Side-chain changes in a minibinder against acetolactate synthase

The target was acetolactate synthase from Donghicola, possibly a single domain of it: MSVVRISVFVALFGAATTAAGQEGAPTVPSGLDLSLQEVILENLPDGKVQARYRYLAPDLADAGYDRVAGDFPALCDQYALPELTGQGHDVAHIILSMSDRPVVFGDSDPEAVQFFEAFSVTDATCVWEAF

The starting design was a helical minibinder of 78 residues: MTDFKGLTKKEKRAIIRAVKNYYLEHKPELSPDEIKKILFSIAELSDDEIIEVYYIYGELDPKFEKIYKSKLKYELSQ

Computed backbone of the complex, before any changes:
Amino acid sequence: MSVVRISVFVALFGAATTAAGQEGAPTVPSGLDLSLQEVILENLPDGKVQARYRYLAPDLADAGYDRVAGDFPALCDQYALPELTGQGHDVAHIILSMSDRPVVFGDSDPEAVQFFEAFSVTDATCVWEAF
Amino acid sequence: MTDFKGLTKKEKRAIIRAVKNYYLEHKPELSPDEIKKILFSIAELSDDEIIEVYYIYGELDPKFEKIYKSKLKYELSQ
């Protein structure tokens, strides 16, 4: 007996849920508007991965670091690590960034406001490498 | 003339964040743990030594200088 017929309404799923995927913008303690610009995965020698989640935050300059600092652990614990784990990755590190404008990874823009924070993953938990 | 008071707490944080930003973006071969050790070493330095870190990195890698200037400009505007 197969229930594949219920799954065959993929057209309904695809049509009905397209907007839901775009409403997946993270909710963070500061209330800052964020959108995920890019995820970069890097394979490490031990078979683990390091992931970079690069967020765009147009209001970042006005918000300031002190207001948004607490957003980084929330992004790691509630969005980045669960997503990576759900994709089957064994994650060693997560590097999160916010930028008030698009900046290509590895480039610099003197006019951009950017913040970067790194996390180690231990026991399925983000451990903040804070300063 | 004027008293040199050294770096404010805010200024020291700006320099350390600029170094963190540089390493995380431009030194992907270093792990976050290795970067953390570098940042702790820098945080233990005197104000004059921290300023020298900036000049040394700027002379060796112009990308660091751009990041530092942008970060310092922003932090001081807050």
């Amino acid at each position: 007996m197969s229930v594949v017929r219920i799954s065959v309404f993929v057209a309904l799923f695809g049509a009905a849920t397209t907007a839901a995927g775009q409403e997946g913008a993270p909710t963070v303690p500061s209330g800052l508007d964020l959108s995920l610009q890019e995820v970069i995965l890097e394979n490490l020698p031990d078979g683990k991965v390091q992931a970079r989640y690069r967020y765009l935050a147009p209001d970042l300059a006005d918000a300031g670091y002190d207001r948004v600092a607490g957003d980084f652990p929330a992004l790691c614990d509630q969005y980045a690590l669960p997503e990576l784990t759900g994709q089957g990755h064994d994650v060693a590190h997560i590097i999160l960034s916010m930028s008030d404008r698009p900046v290509v990874f590895g480039d610099s823009d003197p006019e951009a406001v950017q913040f970067f924070e790194a996390f180690s993953v231990t026991d399925a938990t983000c451990v903040w490498e804070a300063f | 003339m004027t008293d040199f008071k050294g770096l404010t707490k805010k200024e020291k944080r700006a320099i350390i964040r600029a170094v963190k930003n540089y390493y995380l973006e431009h030194k992907p071969e270093l792990s976050p743990d290795e970067i953390k050790k570098i940042l702790f070493s820098i945080a233990e330095l005197s104000d004059d030594e921290i300023i020298e870190v900036y000049y040394i990195y700027g002379e060796l890698d112009p990308k660091f200088e751009k990041i530092y200037k942008s970060k310092l400009k922003y932090e001081l505007s807050q």

The site centred on the target's strands, which presented I95, F115, F116 and A118 among the charged R52, R54 and E117. Around them lay the target's helical Y65 and loops bearing F105, G106, P110, E129 and the terminal F131. The binder met this surface with helices 1, 2 and 4.

All structures and binding effects described here were predicted by computation, and none was measured in a laboratory. Each mutant of the binder was made from the best design so far, called the incumbent, and compared with it.

The first mutant was R17H+L39M+Y74W, and its predicted interface was less stable. In the starting binder, R17 of helix 1 rested on target Y65, and L39 of helix 2 on target F131. Binder Y74, in helix 4, hydrogen-bonded to the target backbone at A61 and G64 and lay against A61, V113 and F115. The mutant could not be placed reliably, and the loss could not be assigned to any one change.

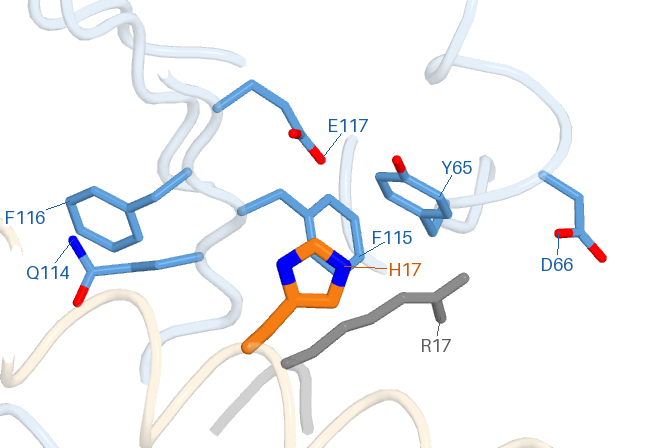
Binder change R17H near target Y65, F115 and E117, with the old side chain gray, the new one orange and target residues blue. Throughout, dashed lines are the polar contacts of just the one model drawn; some don't hold up in repeat predictions, and the text doesn't count them.

For E25S+P28L+S70E, the computed verdict was detrimental. Binder E25, in helix 1, had formed a salt bridge with target R54, the binder's loop residue P28 had only grazed the target, and S70 in helix 4 had hydrogen-bonded to the backbone of target P110. No dependable pose emerged to show which change mattered.

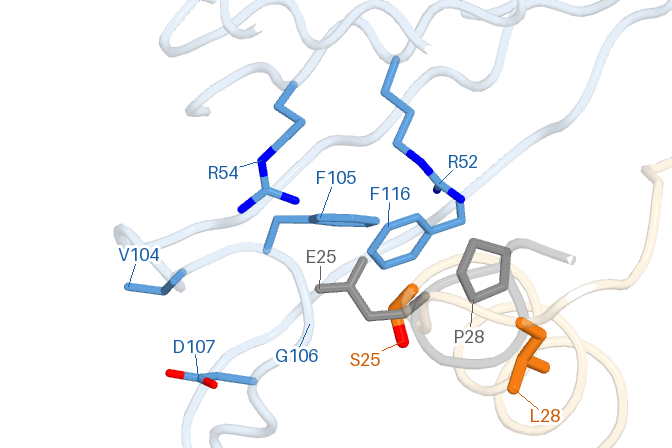
Binder changes E25S and P28L with target R52, R54, F105, G106 and F116.

With Y74W alone, binding was expected to stay about level with the incumbent. Tryptophan lacks the tyrosine hydroxyl, and it kept neither the hydrogen bonds to target A61 and G64 nor any other steady contact. The tyrosine's contacts therefore seemed to be worth little overall. The starting design was retained.

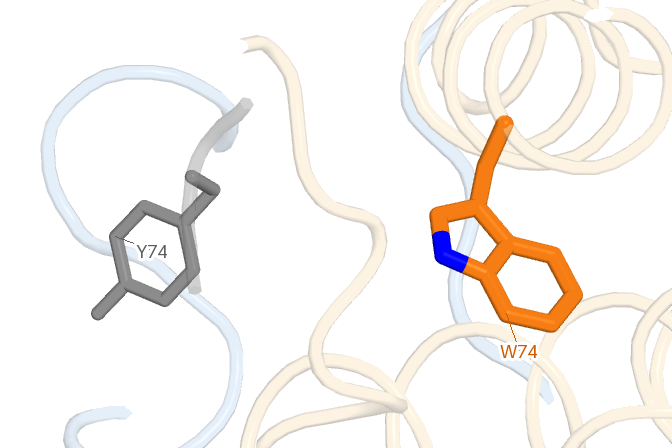
Binder change Y74W, with the old binder laid onto the new pose and no target residue near enough to draw.

In the model, K20Y appeared to leave the binder worse at binding the target. K20, in helix 1, had made a salt bridge with target E117. A neutral ring cannot supply that pairing of charges, which may explain why the mutant had no well-defined position on the target.

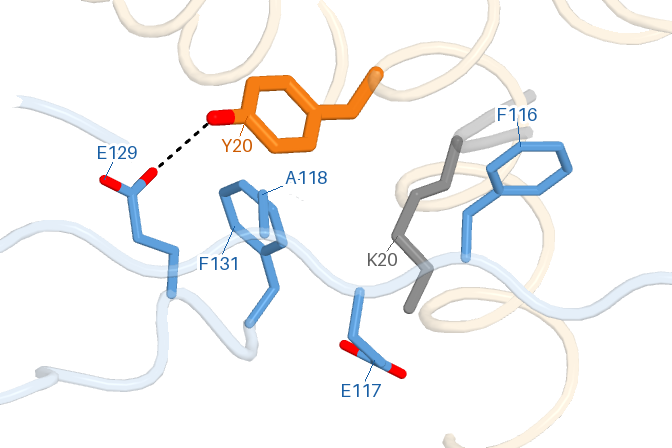
Binder change K20Y with target F116, E117, E129 and F131.

After E25A+F40Y+Y74W, the modelled interface was plausibly more stable. Binder A25 gave up the glutamate's salt bridge to target R54 and its contacts with target F105 and G106, keeping only F116. In helix 2, Y40 lay against target F131 as the phenylalanine had, while binder W74 again found no steady partner. The pose shifted, and binder H26 moved its packing from target G106 to S108. Since Y74W alone had been neutral, the gain may have involved the other changes, but neither was isolated. All three were carried forward in the new incumbent.

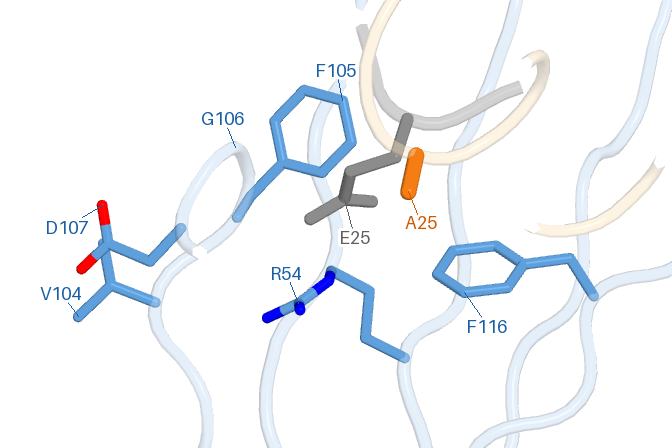
Binder change E25A with target R54, F105, G106 and F116.

The prediction for L39A was strongly detrimental. Binder L39 had leaned on the ring of target F131, and with alanine there the complex could no longer be modelled with confidence. A methyl group was probably too short to cover that nonpolar surface.

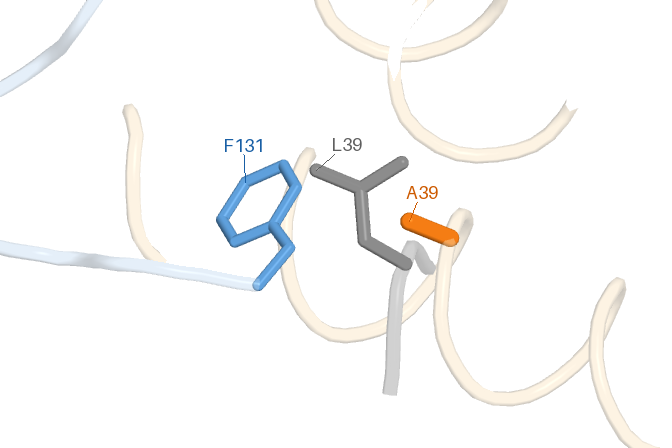
Binder change L39A beside target F131.

Once L24D was introduced, binding was expected to fall far below that of the incumbent. L24, in helix 1, had nestled against target I95, F116, E117 and A118, while its backbone hydrogen-bonded to target R52. The mutant gave no trustworthy pose. Aspartate would have brought a negative charge onto a largely nonpolar patch beside a glutamate, probably sacrificing packing while paying to shed its water.

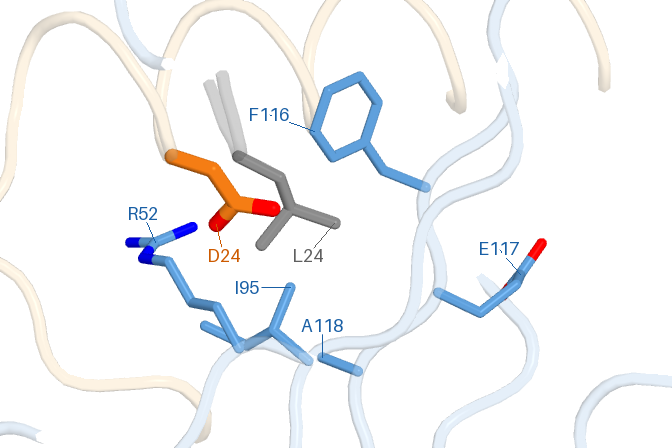
Binder change L24D, laid onto the earlier design's pose, with target R52, I95, F116, E117 and A118.

As modelled, L24M+P32A+A43G left the binder much worse at binding. Besides altering L24, it replaced P32 of helix 2, which had sat against target H93, I95 and A118, and A43 of the same helix, which had no lasting contact. Lost packing on the strands and a helix loosened by glycine were both possible causes, but the pose was uncertain and the changes were not separated.

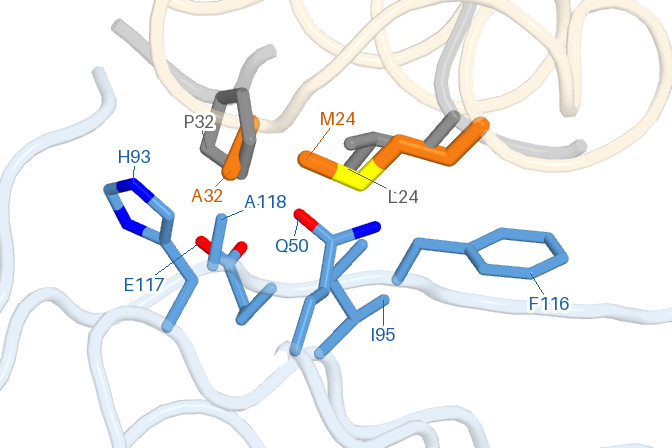
Binder changes L24M and P32A with target H93, I95, F116 and A118.

The interface after Y40L was predicted to be more stable. Both side chains touched target F131, so the contacts alone did not explain the gain. A smaller aliphatic group may have fitted against the ring more easily than tyrosine with its polar hydroxyl. The incumbent now carried E25A+F40L+Y74W relative to the start.

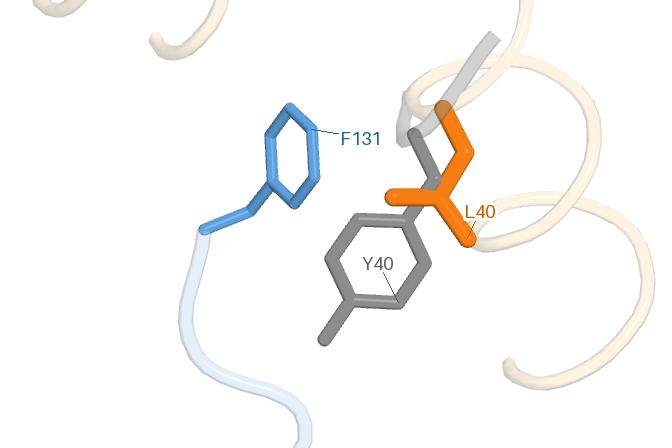
Binder change Y40L beside target F131.

The computed verdict on L24I+A25M+H26S was severely detrimental. These neighbours in helix 1 had covered adjoining parts of the target: L24 lay on the strands, A25 touched target F116, and H26, in this incumbent, hydrogen-bonded to the backbone of target G106. No reliable arrangement was found for the mutant. Isoleucine branches closer to the backbone than leucine and may have fitted poorly, although any of the changes could have contributed.

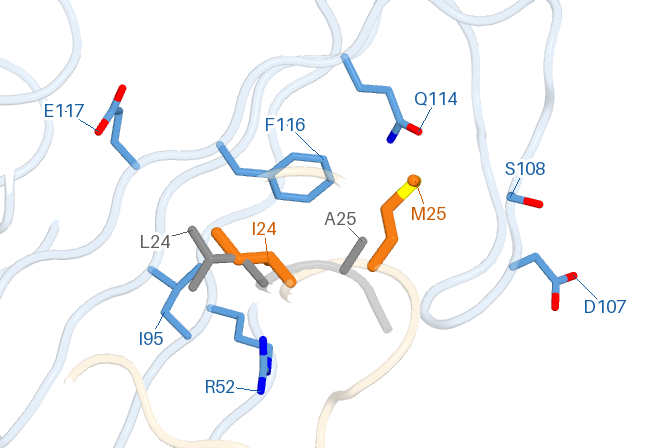
Binder changes L24I and A25M with target I95, D107, S108, F116 and E117.

With A25M by itself, binding was expected to decrease relative to the incumbent. Methionine kept the contact with target F116 and also reached F105 and G106, so touching more of the target did not bring a better prediction. The position perhaps suited a small residue because a long, flexible one was costly to accommodate beside the target's loop. The loss was smaller than in the preceding mutant, suggesting that L24I, H26S or both had done additional harm.

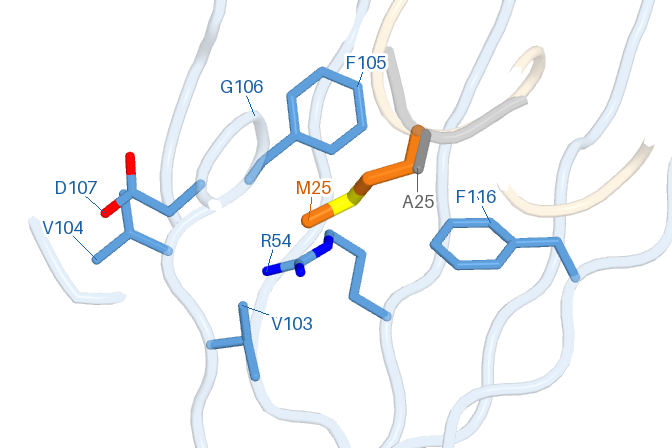
Binder change A25M with target R54, F105, G106 and F116.

In the model, K71H appeared to make the binder far better at binding. K71, in helix 4, had made no steady contact, whereas histidine settled against target Y65 and F115. Its compact, flat ring probably suited these aromatic residues better than a mobile, charged lysine did.

The pose also shifted. Binder R17 exchanged its packing on target Y65 for a hydrogen bond to it, and gained a salt bridge with target E117 and a hydrogen bond to the backbone of target F131. Binder N21 stopped packing against target F116, and binder L24 lost its backbone bond to target R52. Part of the benefit may thus have arisen on a different helix from the change itself. K71H was added to the incumbent.

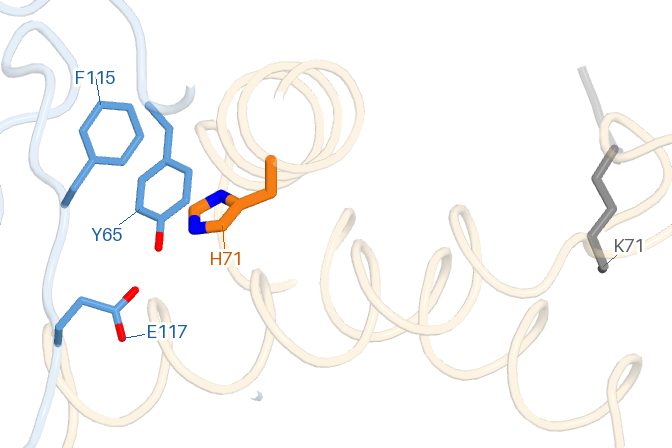
Binder change K71H, with the old binder laid onto the new pose, near target Y65, F115 and E117.

After K20F, the computed interface was much less stable. Binder K20 had paired with target E117, hydrogen-bonded to the backbone of target F131 and lain against that residue. Phenylalanine touched target A118 and E129 instead and could make neither polar bond. Binder R17 also lost its hydrogen bond to target Y65 and its packing on F131, binder N21 lost a bond to the backbone of target Q114, and binder D33 came close to the like charge of target E129. Together with K20Y, this suggested that the acidic surroundings called for a positive charge at position 20.

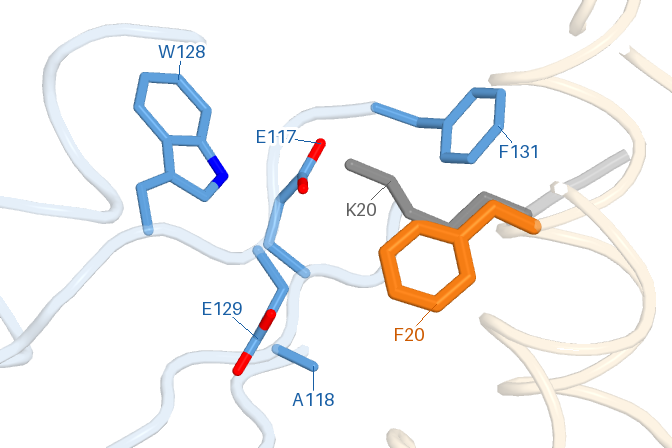
Binder change K20F with target E117, A118, E129 and F131.

K63R was predicted to be inconsequential. At this position in helix 4, both lysine and arginine hydrogen-bonded to the backbone of target D109 and A112 and rested on target P110. Arginine added a hydrogen bond to target Q114, while binder H26 lost one to target S108, and the two effects may have cancelled. The incumbent kept its lysine.

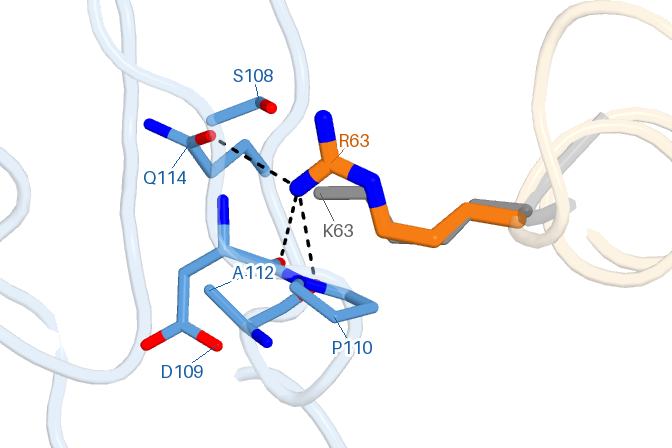
Binder change K63R with target S108, D109, P110, A112 and Q114.

With L24V, binding was expected to drop sharply. Leucine had spanned target F116, E117 and A118, but the shorter valine reached only F116. Binder R17 lost its hold on target F131, and binder H26 its hydrogen bond to target S108. Nonpolar character alone was evidently insufficient here. A need for leucine's particular length and branching would fit this result and the earlier mutants containing aspartate, methionine and isoleucine.

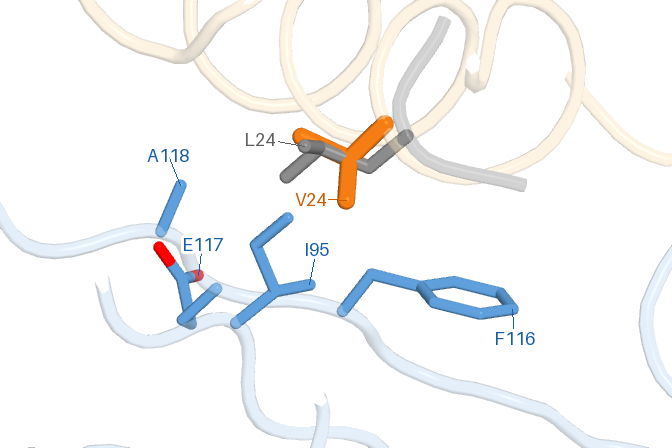
Binder change L24V with target I95, F116, E117 and A118.

In the model, L40M left the binder no better or worse at binding. Methionine lay against target F131 just as leucine had, suggesting that this position accepted aliphatic side chains of similar size and different shape. Leucine was retained.

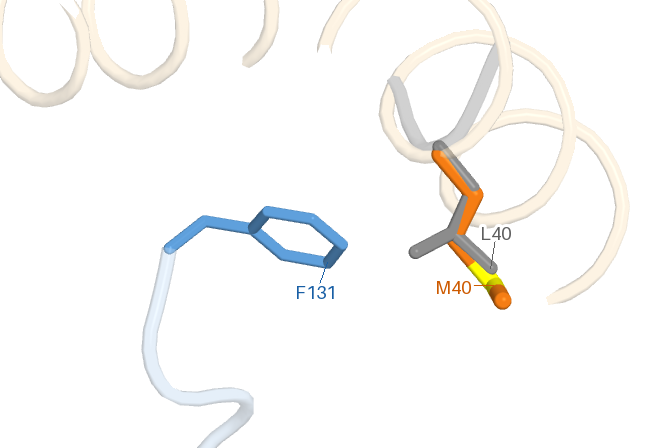
Binder change L40M beside target F131.

The interface after S70E was predicted to be far less stable. In the incumbent's pose, binder S70 hydrogen-bonded to the backbone of target Y65 and touched target F115; glutamate held no steady contact. The binder shifted, reversing the contact changes seen in helix 1 with K71H. Binder R17 lost its polar bonds to target Y65, E117 and F131 and went back to resting on Y65, while binder N21 and L24 recovered their older contacts. The longer, charged side chain probably could not fit where serine had approached the target backbone.

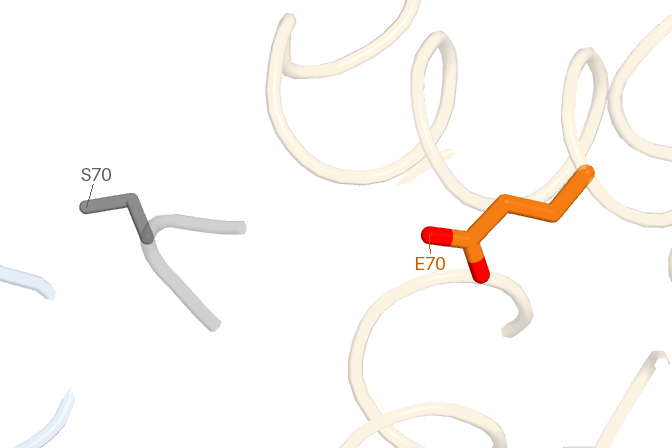
Binder change S70E, with the old binder laid onto the new pose and no target residue near enough to draw.

The best design overall was therefore the incumbent established by K71H. It carried E25A+F40L+K71H+Y74W, had a confidently modelled interface, and was predicted to bind far better than the starting design.

Its sequence was: MTDFKGLTKKEKRAIIRAVKNYYLAHKPELSPDEIKKILLSIAELSDDEIIEVYYIYGELDPKFEKIYKSHLKWELSQ

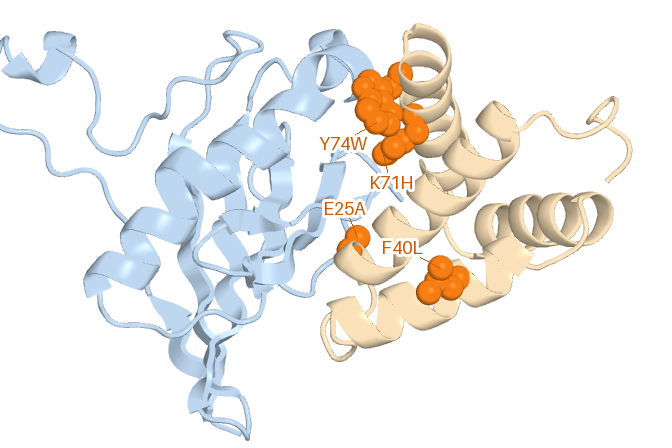
The whole final complex, with the target pale blue, the binder pale orange and the side chains that differ from the start as orange spheres.

Taken together, the predictions favored a binder that combined closely fitted nonpolar side chains with positive charges beside target E117. In helix 1, this meant leucine at 24 across target F116, E117 and A118, a small residue such as alanine at 25, and lysine at 20, joined by R17, reaching target E117 and the backbone of F131. In helix 2, it meant leucine at 39 and leucine or methionine at 40 against target F131. In helix 4, it meant a small, polar serine at 70 and a histidine ring at 71 against target Y65 and F115. Binder position 63 accepted lysine or arginine, and position 74 accepted tyrosine or tryptophan, the latter finally lying against target Y65, D66 and A69.

The predictions disfavored aromatic rings at binder position 20, a shorter or acidic side chain at 24, methionine at 25, alanine at 39 and glutamate at 70. Added contacts did not by themselves improve predicted binding, which seemed to depend on matching size and charge to the local surface while preserving the fit of the neighbouring helices.